The target is a Sel1 repeat family protein from Thauera. The site is a mostly helical surface, with acidic side chains surrounding exposed leucines and tryptophans, and the binder is an 83-residue minibinder. All structures here are computed, and every verdict on binding comes from a prediction about the interface, with nothing measured.

Target sequence: MALQARFKLEDDDLDCVRAADEGDIEAQCDLGLLLLSHGMETEACGWFQKAARHFHPEAMQWLGRCMISGWGTAPDREAGITWLRRAAARGHATAGHMVAWIDTHPGPAPEGAELEAVLDGIEQKVILGALRETAE

Starting binder: DEEEEEEEVVEEQIELAEDFLFMMRNVKVYVERKVRSAFREFGDDFSEEEIERMIEKLERATRRKLRYIFRYRMRRAERRARQ

Modelled complex:
Amino acid sequence: MALQARFKLEDDDLDCVRAADEGDIEAQCDLGLLLLSHGMETEACGWFQKAARHFHPEAMQWLGRCMISGWGTAPDREAGITWLRRAAARGHATAGHMVAWIDTHPGPAPEGAELEAVLDGIEQKVILGALRETAE
Amino acid sequence: DEEEEEEEVVEEQIELAEDFLFMMRNVKVYVERKVRSAFREFGDDFSEEEIERMIEKLERATRRKLRYIFRYRMRRAERRARQ
Repeated sequence: MALQARFKLEDDDLDCVRAADEGDIEAQCDLGLLLLSHGMETEACGWFQKAARHFHPEAMQWLGRCMISGWGTAPDREAGITWLRRAAARGHATAGHMVAWIDTHPGPAPEGAELEAVLDGIEQKVILGALRETAE
Repeated sequence: DEEEEEEEVVEEQIELAEDFLFMMRNVKVYVERKVRSAFREFGDDFSEEEIERMIEKLERATRRKLRYIFRYRMRRAERRARQ
């Protein structure tokens, strides 16, 4: 409701906010993404953390990326990678690809914006790959 | 250097938009296949109407999530252009 006063929200966005307030864990993760899409990084991180405490794999992955990027929290690459590993252990496919890249990358993992860009690219490839397979 | 960075941001924005349009075009087929595959073992337990309702619900949620991710990626690309 406070978000509606600050940003123009669609009906689906409002439904997401209501469900998250009522404790729906999937909606809490989606609310985190909604907040990220509006640049409200501290609030987004908080909602990802709420969902991740209930072992929601996508929220774990986004919390990890927030910590790597320093969005809504002080940058902490190692803690962020640890959250990506937890998401992968829970079966999150995108996080699995991210961890695999990190584990097989020669030399020390890149830092800051470089690592962020790599993880964004992996996510894009995984999503496009899944959709491309079904489009054939 | 700054002109090169601006060109990379514009190319990223174009690619993100093209990818987003492709994703939106294919969400329904993707979701339908995923849902029906998951319920293949339980087809007798669920009516066709129940399966279609689940597909519609998941399709709506998937489109919403992809929209959020797209806006997040575009916002970051725009932030980089402004310095």

The binder's first helix lies along the target's C-terminal helix, from Q124 to T134. Its second helix, rich in arginine, runs from the target's D12 and D13 past L33 and S37 toward W71, E116 and D120. Each design is made from the current lead and compared with it, beginning with this starting binder. Mutations always refer to the binder.

Scoring K65M suggests essentially unchanged binding. The lysine in the second helix forms salt bridges with the target's E26 and E58 and leans on L33, whereas methionine only grazes that leucine. Losing the charge pairs has no evident cost, perhaps because exposed salt bridges gain little over contact with water. The lead stays as it is.

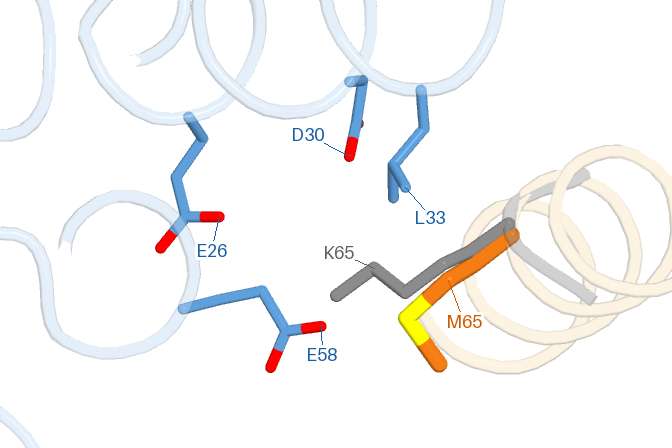
Close-up of K65M with target residues E26, D30, L33 and E58, showing the old side chain in gray, the new one in orange and the target's residues in blue. The close-ups each come from a single predicted structure, whose polar contacts are dashed; a bond that most other predictions lack is treated as absent in the text.

For M23L/Y72Q, the predicted outcome is a loss of affinity. Leucine at 23 keeps the target's I127 and L128 but trades L131 for Q124. In the second helix, Y72 had rested against the target's L36, W62 and W71, and glutamine gives these up for glancing contact with E41 and D120. The pose shifts too. Removing an aromatic ring from a hydrophobic patch is a plausible cause, though the two mutations cannot be separated here.

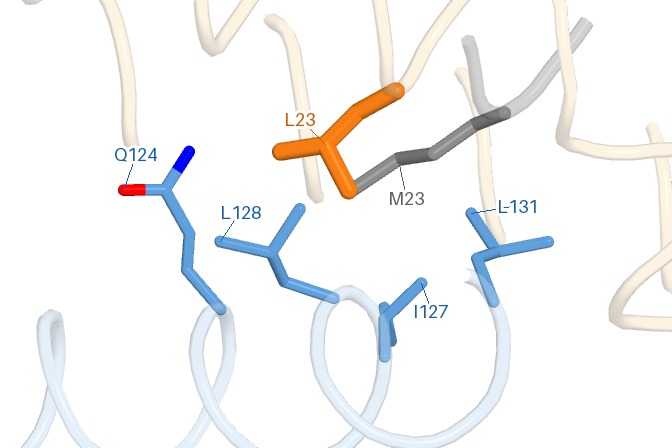
Close-up of M23L with target residues Q124, I127, L128 and L131.

Following M23T/K65Y, the modelled complex is less stable. Methionine spans the target's I127, L128 and L131, but the short threonine reaches only L131. Tyrosine at 65 stays against the target's L33 and E58 and hydrogen bonds to E58 and E123. Since position 65 has already tolerated methionine, I suspect the thinner packing at 23, although tyrosine could carry a cost of its own.

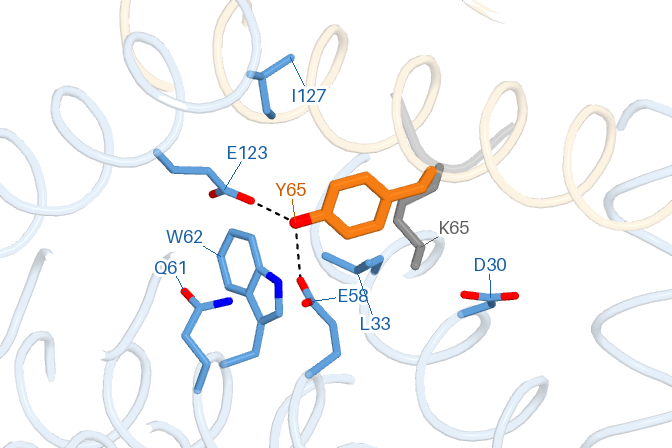
Close-up of K65Y with target residues including L33, E58, W62 and E123.

The D19T/Y30M variant probably binds worse, according to the prediction. Threonine still touches the target's Q124 and L128 but lacks the aspartate's hydrogen bond to Q124. Methionine at 30 keeps the target's L131 and T134 while losing A130, which the tyrosine covered. Both mutations loosen the first helix's fit, and either could be responsible.

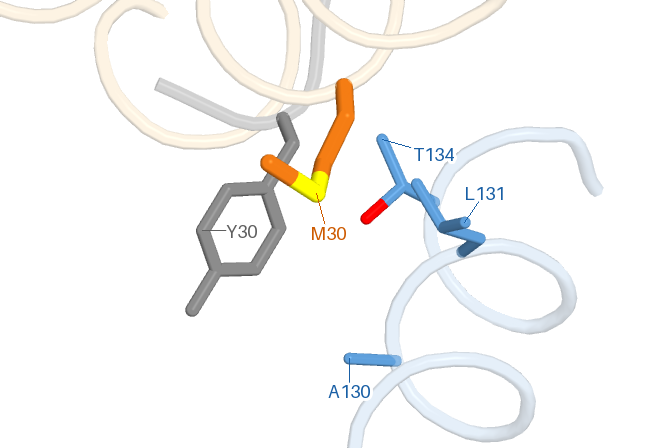
Close-up of Y30M with target residues A130, L131 and T134.

Scoring V27E points to poorer binding. Valine and glutamate alike only brush the target's L131, so the direct contacts do not explain the result. Elsewhere, the binder's L66 loses its contact with the target's I127. A charge at the edge of this hydrophobic patch may disturb how the binder's helices sit, but that is conjecture.

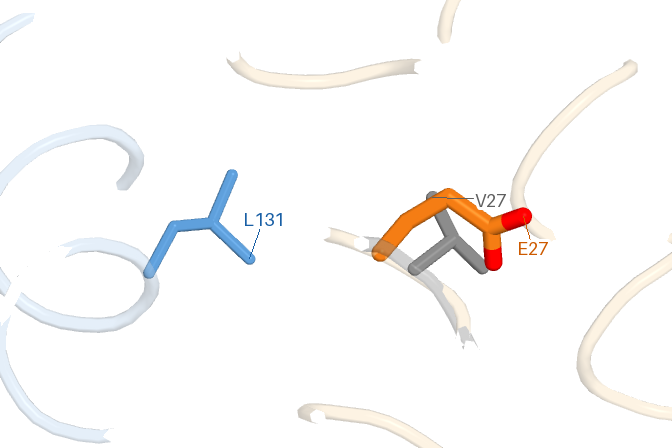
Close-up of V27E with target residue L131.

With D19G, the prediction is reduced affinity. Glycine makes no lasting contact, so the hydrogen bond to the target's Q124 and the packing against Q124 and L128 disappear. The pose shifts, and the binder's Y30, L66 and R67 lose their respective contacts with T134, I127 and D13. This single mutation suggests that the aspartate helps seat the binder, though glycine may also weaken the helix itself.

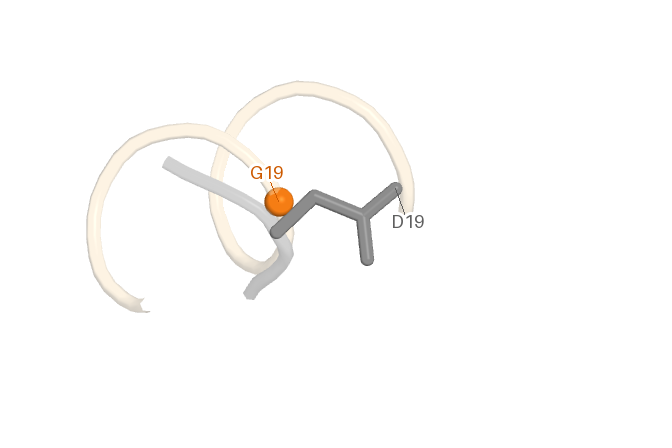
Close-up of D19G, with the old binder laid onto the new pose and no target residue close enough to be drawn.

After R60Y, the complex is predicted to be about equally stable. Tyrosine lies against the target's D12 much as arginine did, and the binder's nearby R64 and R67 pick up polar contacts with that aspartate. This position at the rim apparently does not require arginine. The starting binder remains the current lead.

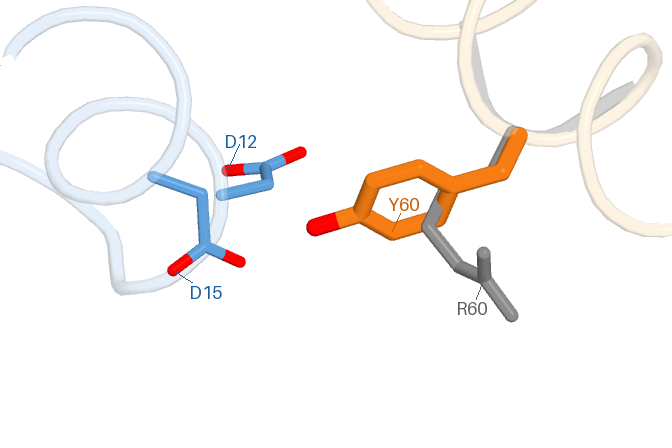
Close-up of R60Y with target residues D12 and D15.

The I69G variant is expected to bind about as well as the lead. Isoleucine touches the target's W62, and glycine has no persistent partner. Meanwhile, the binder's K65 and R73 find salt bridges with the target's D30 and E123, which may compensate. Even a hydrophobic contact can evidently be dispensable in the model.

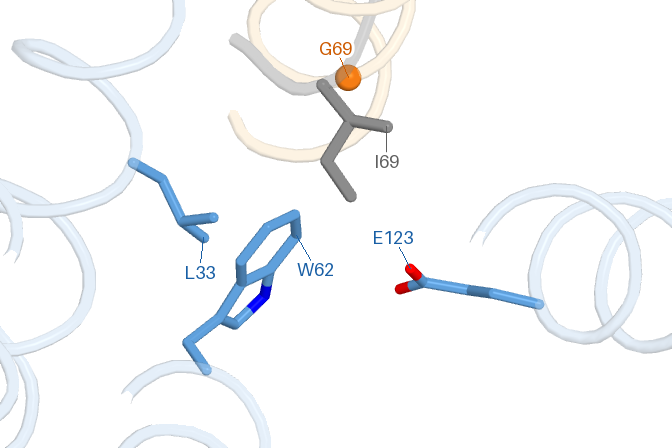
Close-up of I69G with target residues L33, W62 and E123.

Scoring R75L/R76E suggests little change in binding. R75 lies against the target's H38 and G39, which leucine only skims. R76 rests on the target's W71 and E116 and pairs with E116 and D120, while glutamate loses all this and sits near the like charge of E41. That looks costly, but the binder's Y72 gains a hydrogen bond to E116 and R73 a salt bridge to E123. Such rearrangement may absorb the loss, and the lead is unchanged.

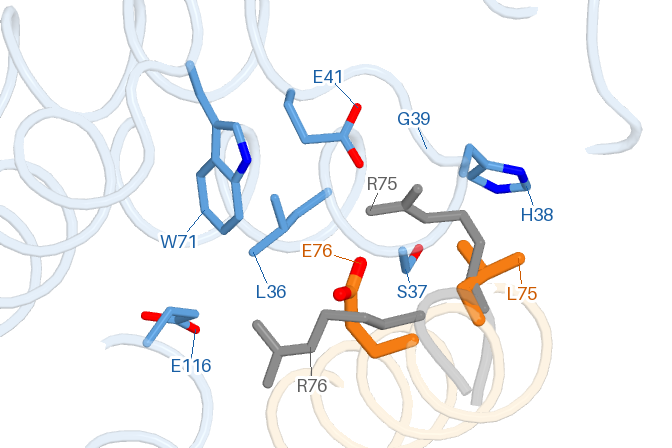
Close-up of R75L/R76E with target residues including H38, G39, E41, W71 and E116.

For R73L, the computed affinity stays about the same. Arginine makes a salt bridge with the target's D120 and hydrogen bonds to its backbone and to Q124, whereas leucine is only just within reach of Q124 and I127. The binder's D19 also loses its hydrogen bond to Q124, so that bond alone is unlikely to explain the D19G result. Again, a well-connected basic residue proves replaceable in the model.

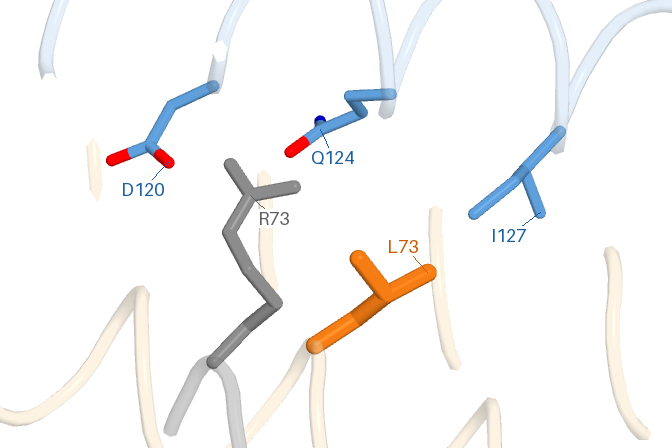
Close-up of R73L with target residues D120, Q124 and I127.

Following F22W, the modelled complex is roughly as stable as before. Tryptophan retains the phenylalanine's contacts with the target's L128, L131 and R132 and extends to A135. There is room for the larger ring, but the extra surface brings no clear predicted benefit, so F22 stays.

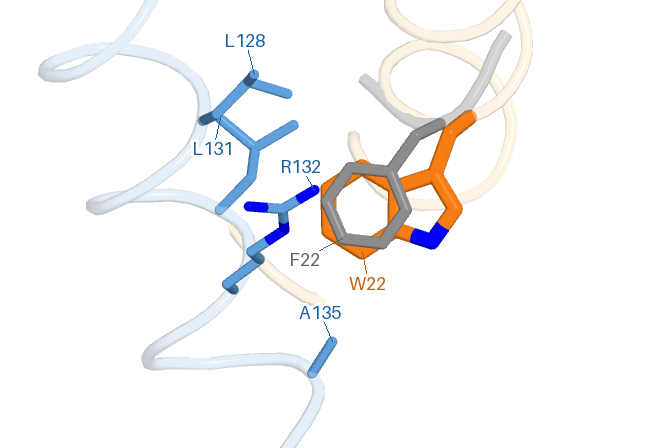
Close-up of F22W with target residues L128, L131, R132 and A135.

The R71W variant probably binds about equally well, by the prediction. Arginine sits against the target's S37, while the new tryptophan lies among the target's L33, W62, E123 and I127 and hydrogen bonds to E123. The binder adopts a different pose, so these contacts belong to another arrangement and cannot simply be added to the existing interface. The mutation is not kept.

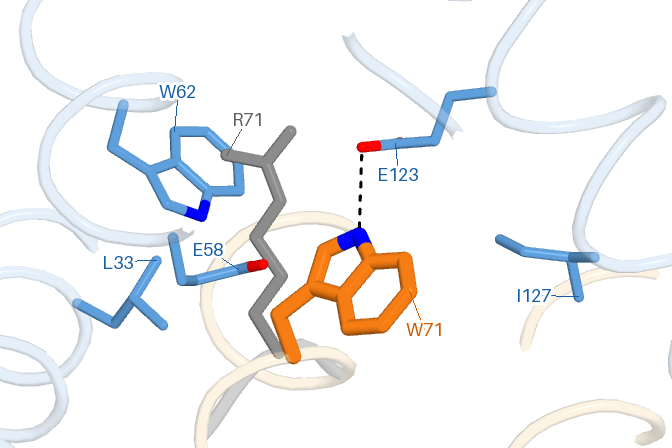
Close-up of R71W with target residues L33, E58, W62, E123 and I127, with the old binder laid onto the new pose.

Scoring Y72N suggests much poorer binding. The tyrosine's contacts with the target's L36, W62 and W71 vanish, and the binder takes a different pose in which asparagine makes only passing contact with D12 and D30. Here position 72 changes alone, and the result agrees with the earlier design containing Y72Q. A small amide presumably cannot replace a broad ring against leucine and tryptophan, which makes Y72 a likely anchor.

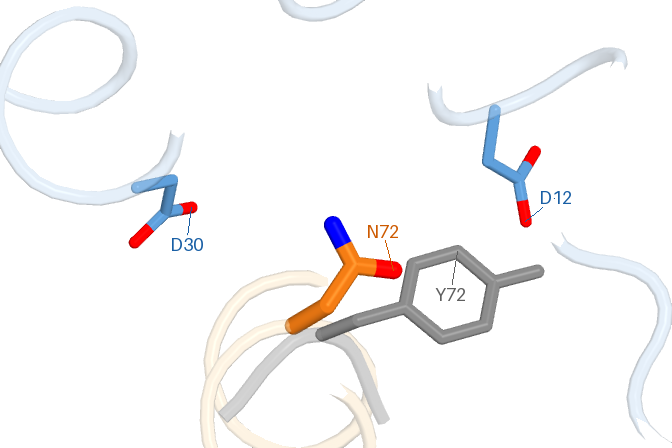
Close-up of Y72N with target residues D12 and D30, with the old binder laid onto the new pose.

For R64I/R75V, the prediction is a large loss of affinity. In the lead, R64 lies against the target's D12 and forms a salt bridge with D30, while R75 touches H38 and G39. The variant cannot be placed reliably, so there are no new contacts to interpret. The earlier tolerance of leucine at 75 casts suspicion on losing R64. However, both new residues are beta-branched and less suited to a helix, and neither is tested alone.

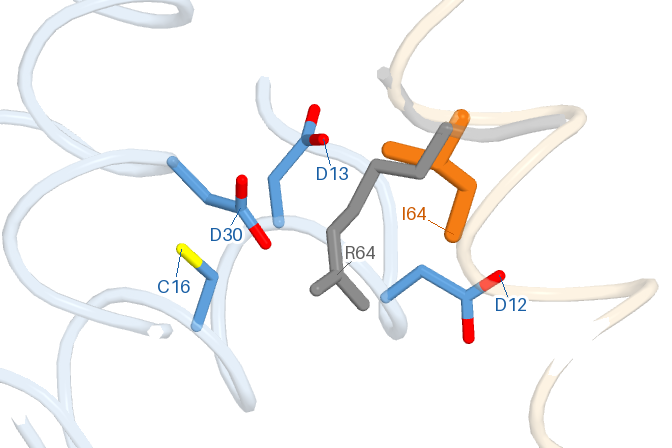
Close-up of R64I with target residues D12, D13, C16 and D30, with the variant laid onto the earlier design's pose.

Following R60K, the complex is predicted to be more stable. Lysine keeps the positive charge but has only faint contact with the target's D12, less than arginine or tyrosine had. Farther along, the binder's Y68 gains contact with S37, and Y72 leaves W62 to lie against and hydrogen bond with the target's E41. The local contacts do not explain the gain, which may come from a subtle reseating of the second helix. R60K is carried forward as the current lead.

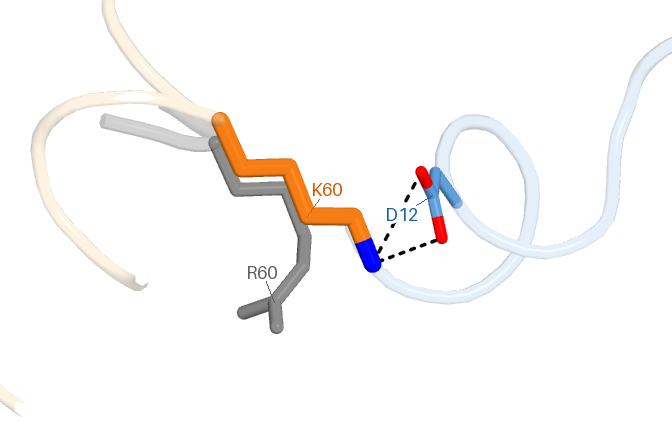
Close-up of R60K with target residue D12.

On this background, the R33E/R76L variant is expected to bind worse. Glutamate at 33 stays against the target's T134 but loses the hydrogen bond that arginine makes to the backbone of E133 in this lead. Leucine at 76 touches D120 but gives up the target's W71 and the salt bridges to E116 and D120, while also removing a like charge near the target's R65. The binder's F22 and N26 lose contact with L128 and L131, respectively. Because R76E was tolerated in an earlier pair, the lost salt bridges alone are an unconvincing explanation. Neither mutation is kept.

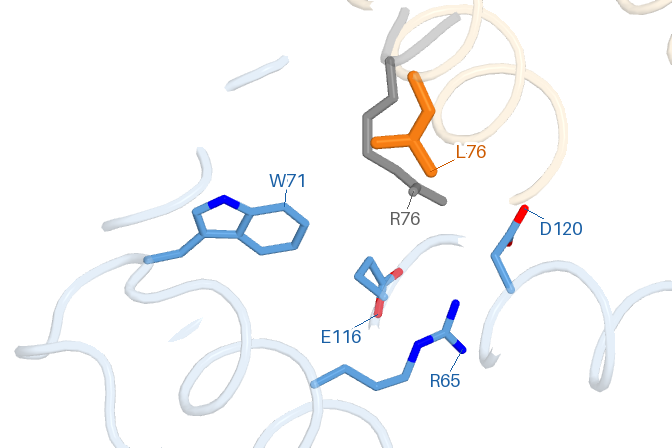
Close-up of R76L with target residues R65, W71, E116 and D120.

Scoring R33E/Y68N suggests better binding. E33 again keeps the target's T134 without the backbone hydrogen bond. Asparagine at 68 preserves the tyrosine's contacts with the target's L33, L34 and S37, and exchanges a hydrogen bond to D13 for one to S37. A compact polar side chain may fit well here because it can reach the serine while staying against the leucines. Since R33E appears in both a poorer and a better design, its partner seems to matter, but neither mutation can take sole credit. Both are carried forward.

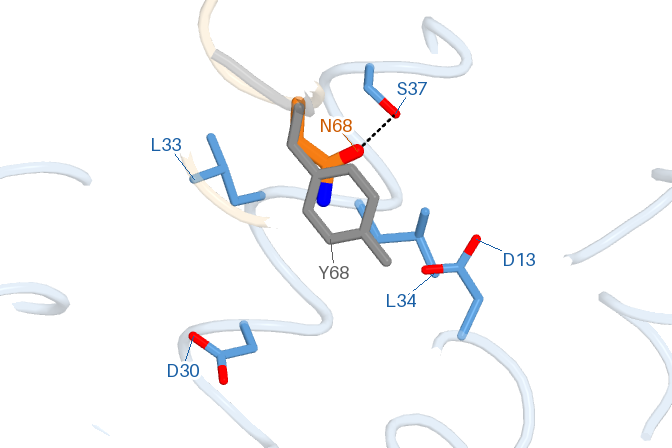
Close-up of Y68N with target residues D13, D30, L33, L34 and S37.

The best design of the run is therefore R33E/R60K/Y68N, which has a confidently modelled interface and is predicted to bind better than the starting binder.

Final binder: DEEEEEEEVVEEQIELAEDFLFMMRNVKVYVEEKVRSAFREFGDDFSEEEIERMIEKLEKATRRKLRNIFRYRMRRAERRARQ

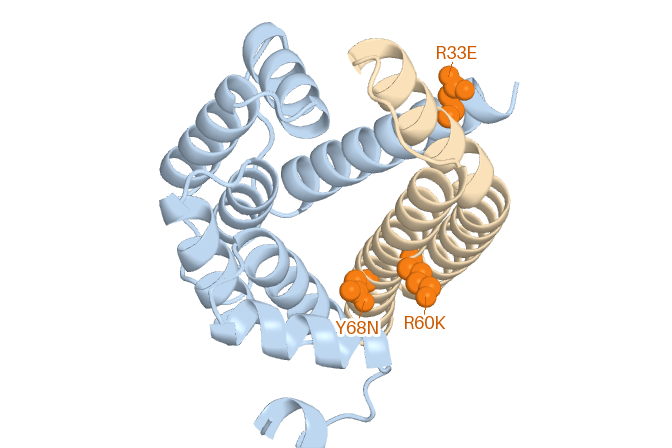
The whole final complex, with the target in pale blue, the binder in pale orange and the side chains that differ from the start as orange spheres.

For this target, the predictions favor a binder that covers two hydrophobic patches. On the second helix, the clearest preference is for tyrosine at 72, lying against the target's L36 and W71 and hydrogen bonding to E41. On the first, the favored arrangement has an aromatic ring at 22, methionine at 23 and tyrosine at 30 covering the target's surface from I127 to T134, with aspartate at 19 beside Q124. The evidence for 23 and 30 comes only from paired mutations.

Around those patches, the predictions favor lysine at 60 and, with less certainty, arginine at 64 facing the target's D12 and D30. They also favor asparagine at 68 beside the target's S37, in combination with glutamate at 33. Binder positions 65, 69 and 73 each tolerate losing their contacts, and 75 and 76 do so in one pairing, so a salt bridge in the model is not necessarily an essential one. The changes they disfavor are small amides at 72, glycine at 19, glutamate at 27, and the combination of isoleucine at 64 with valine at 75.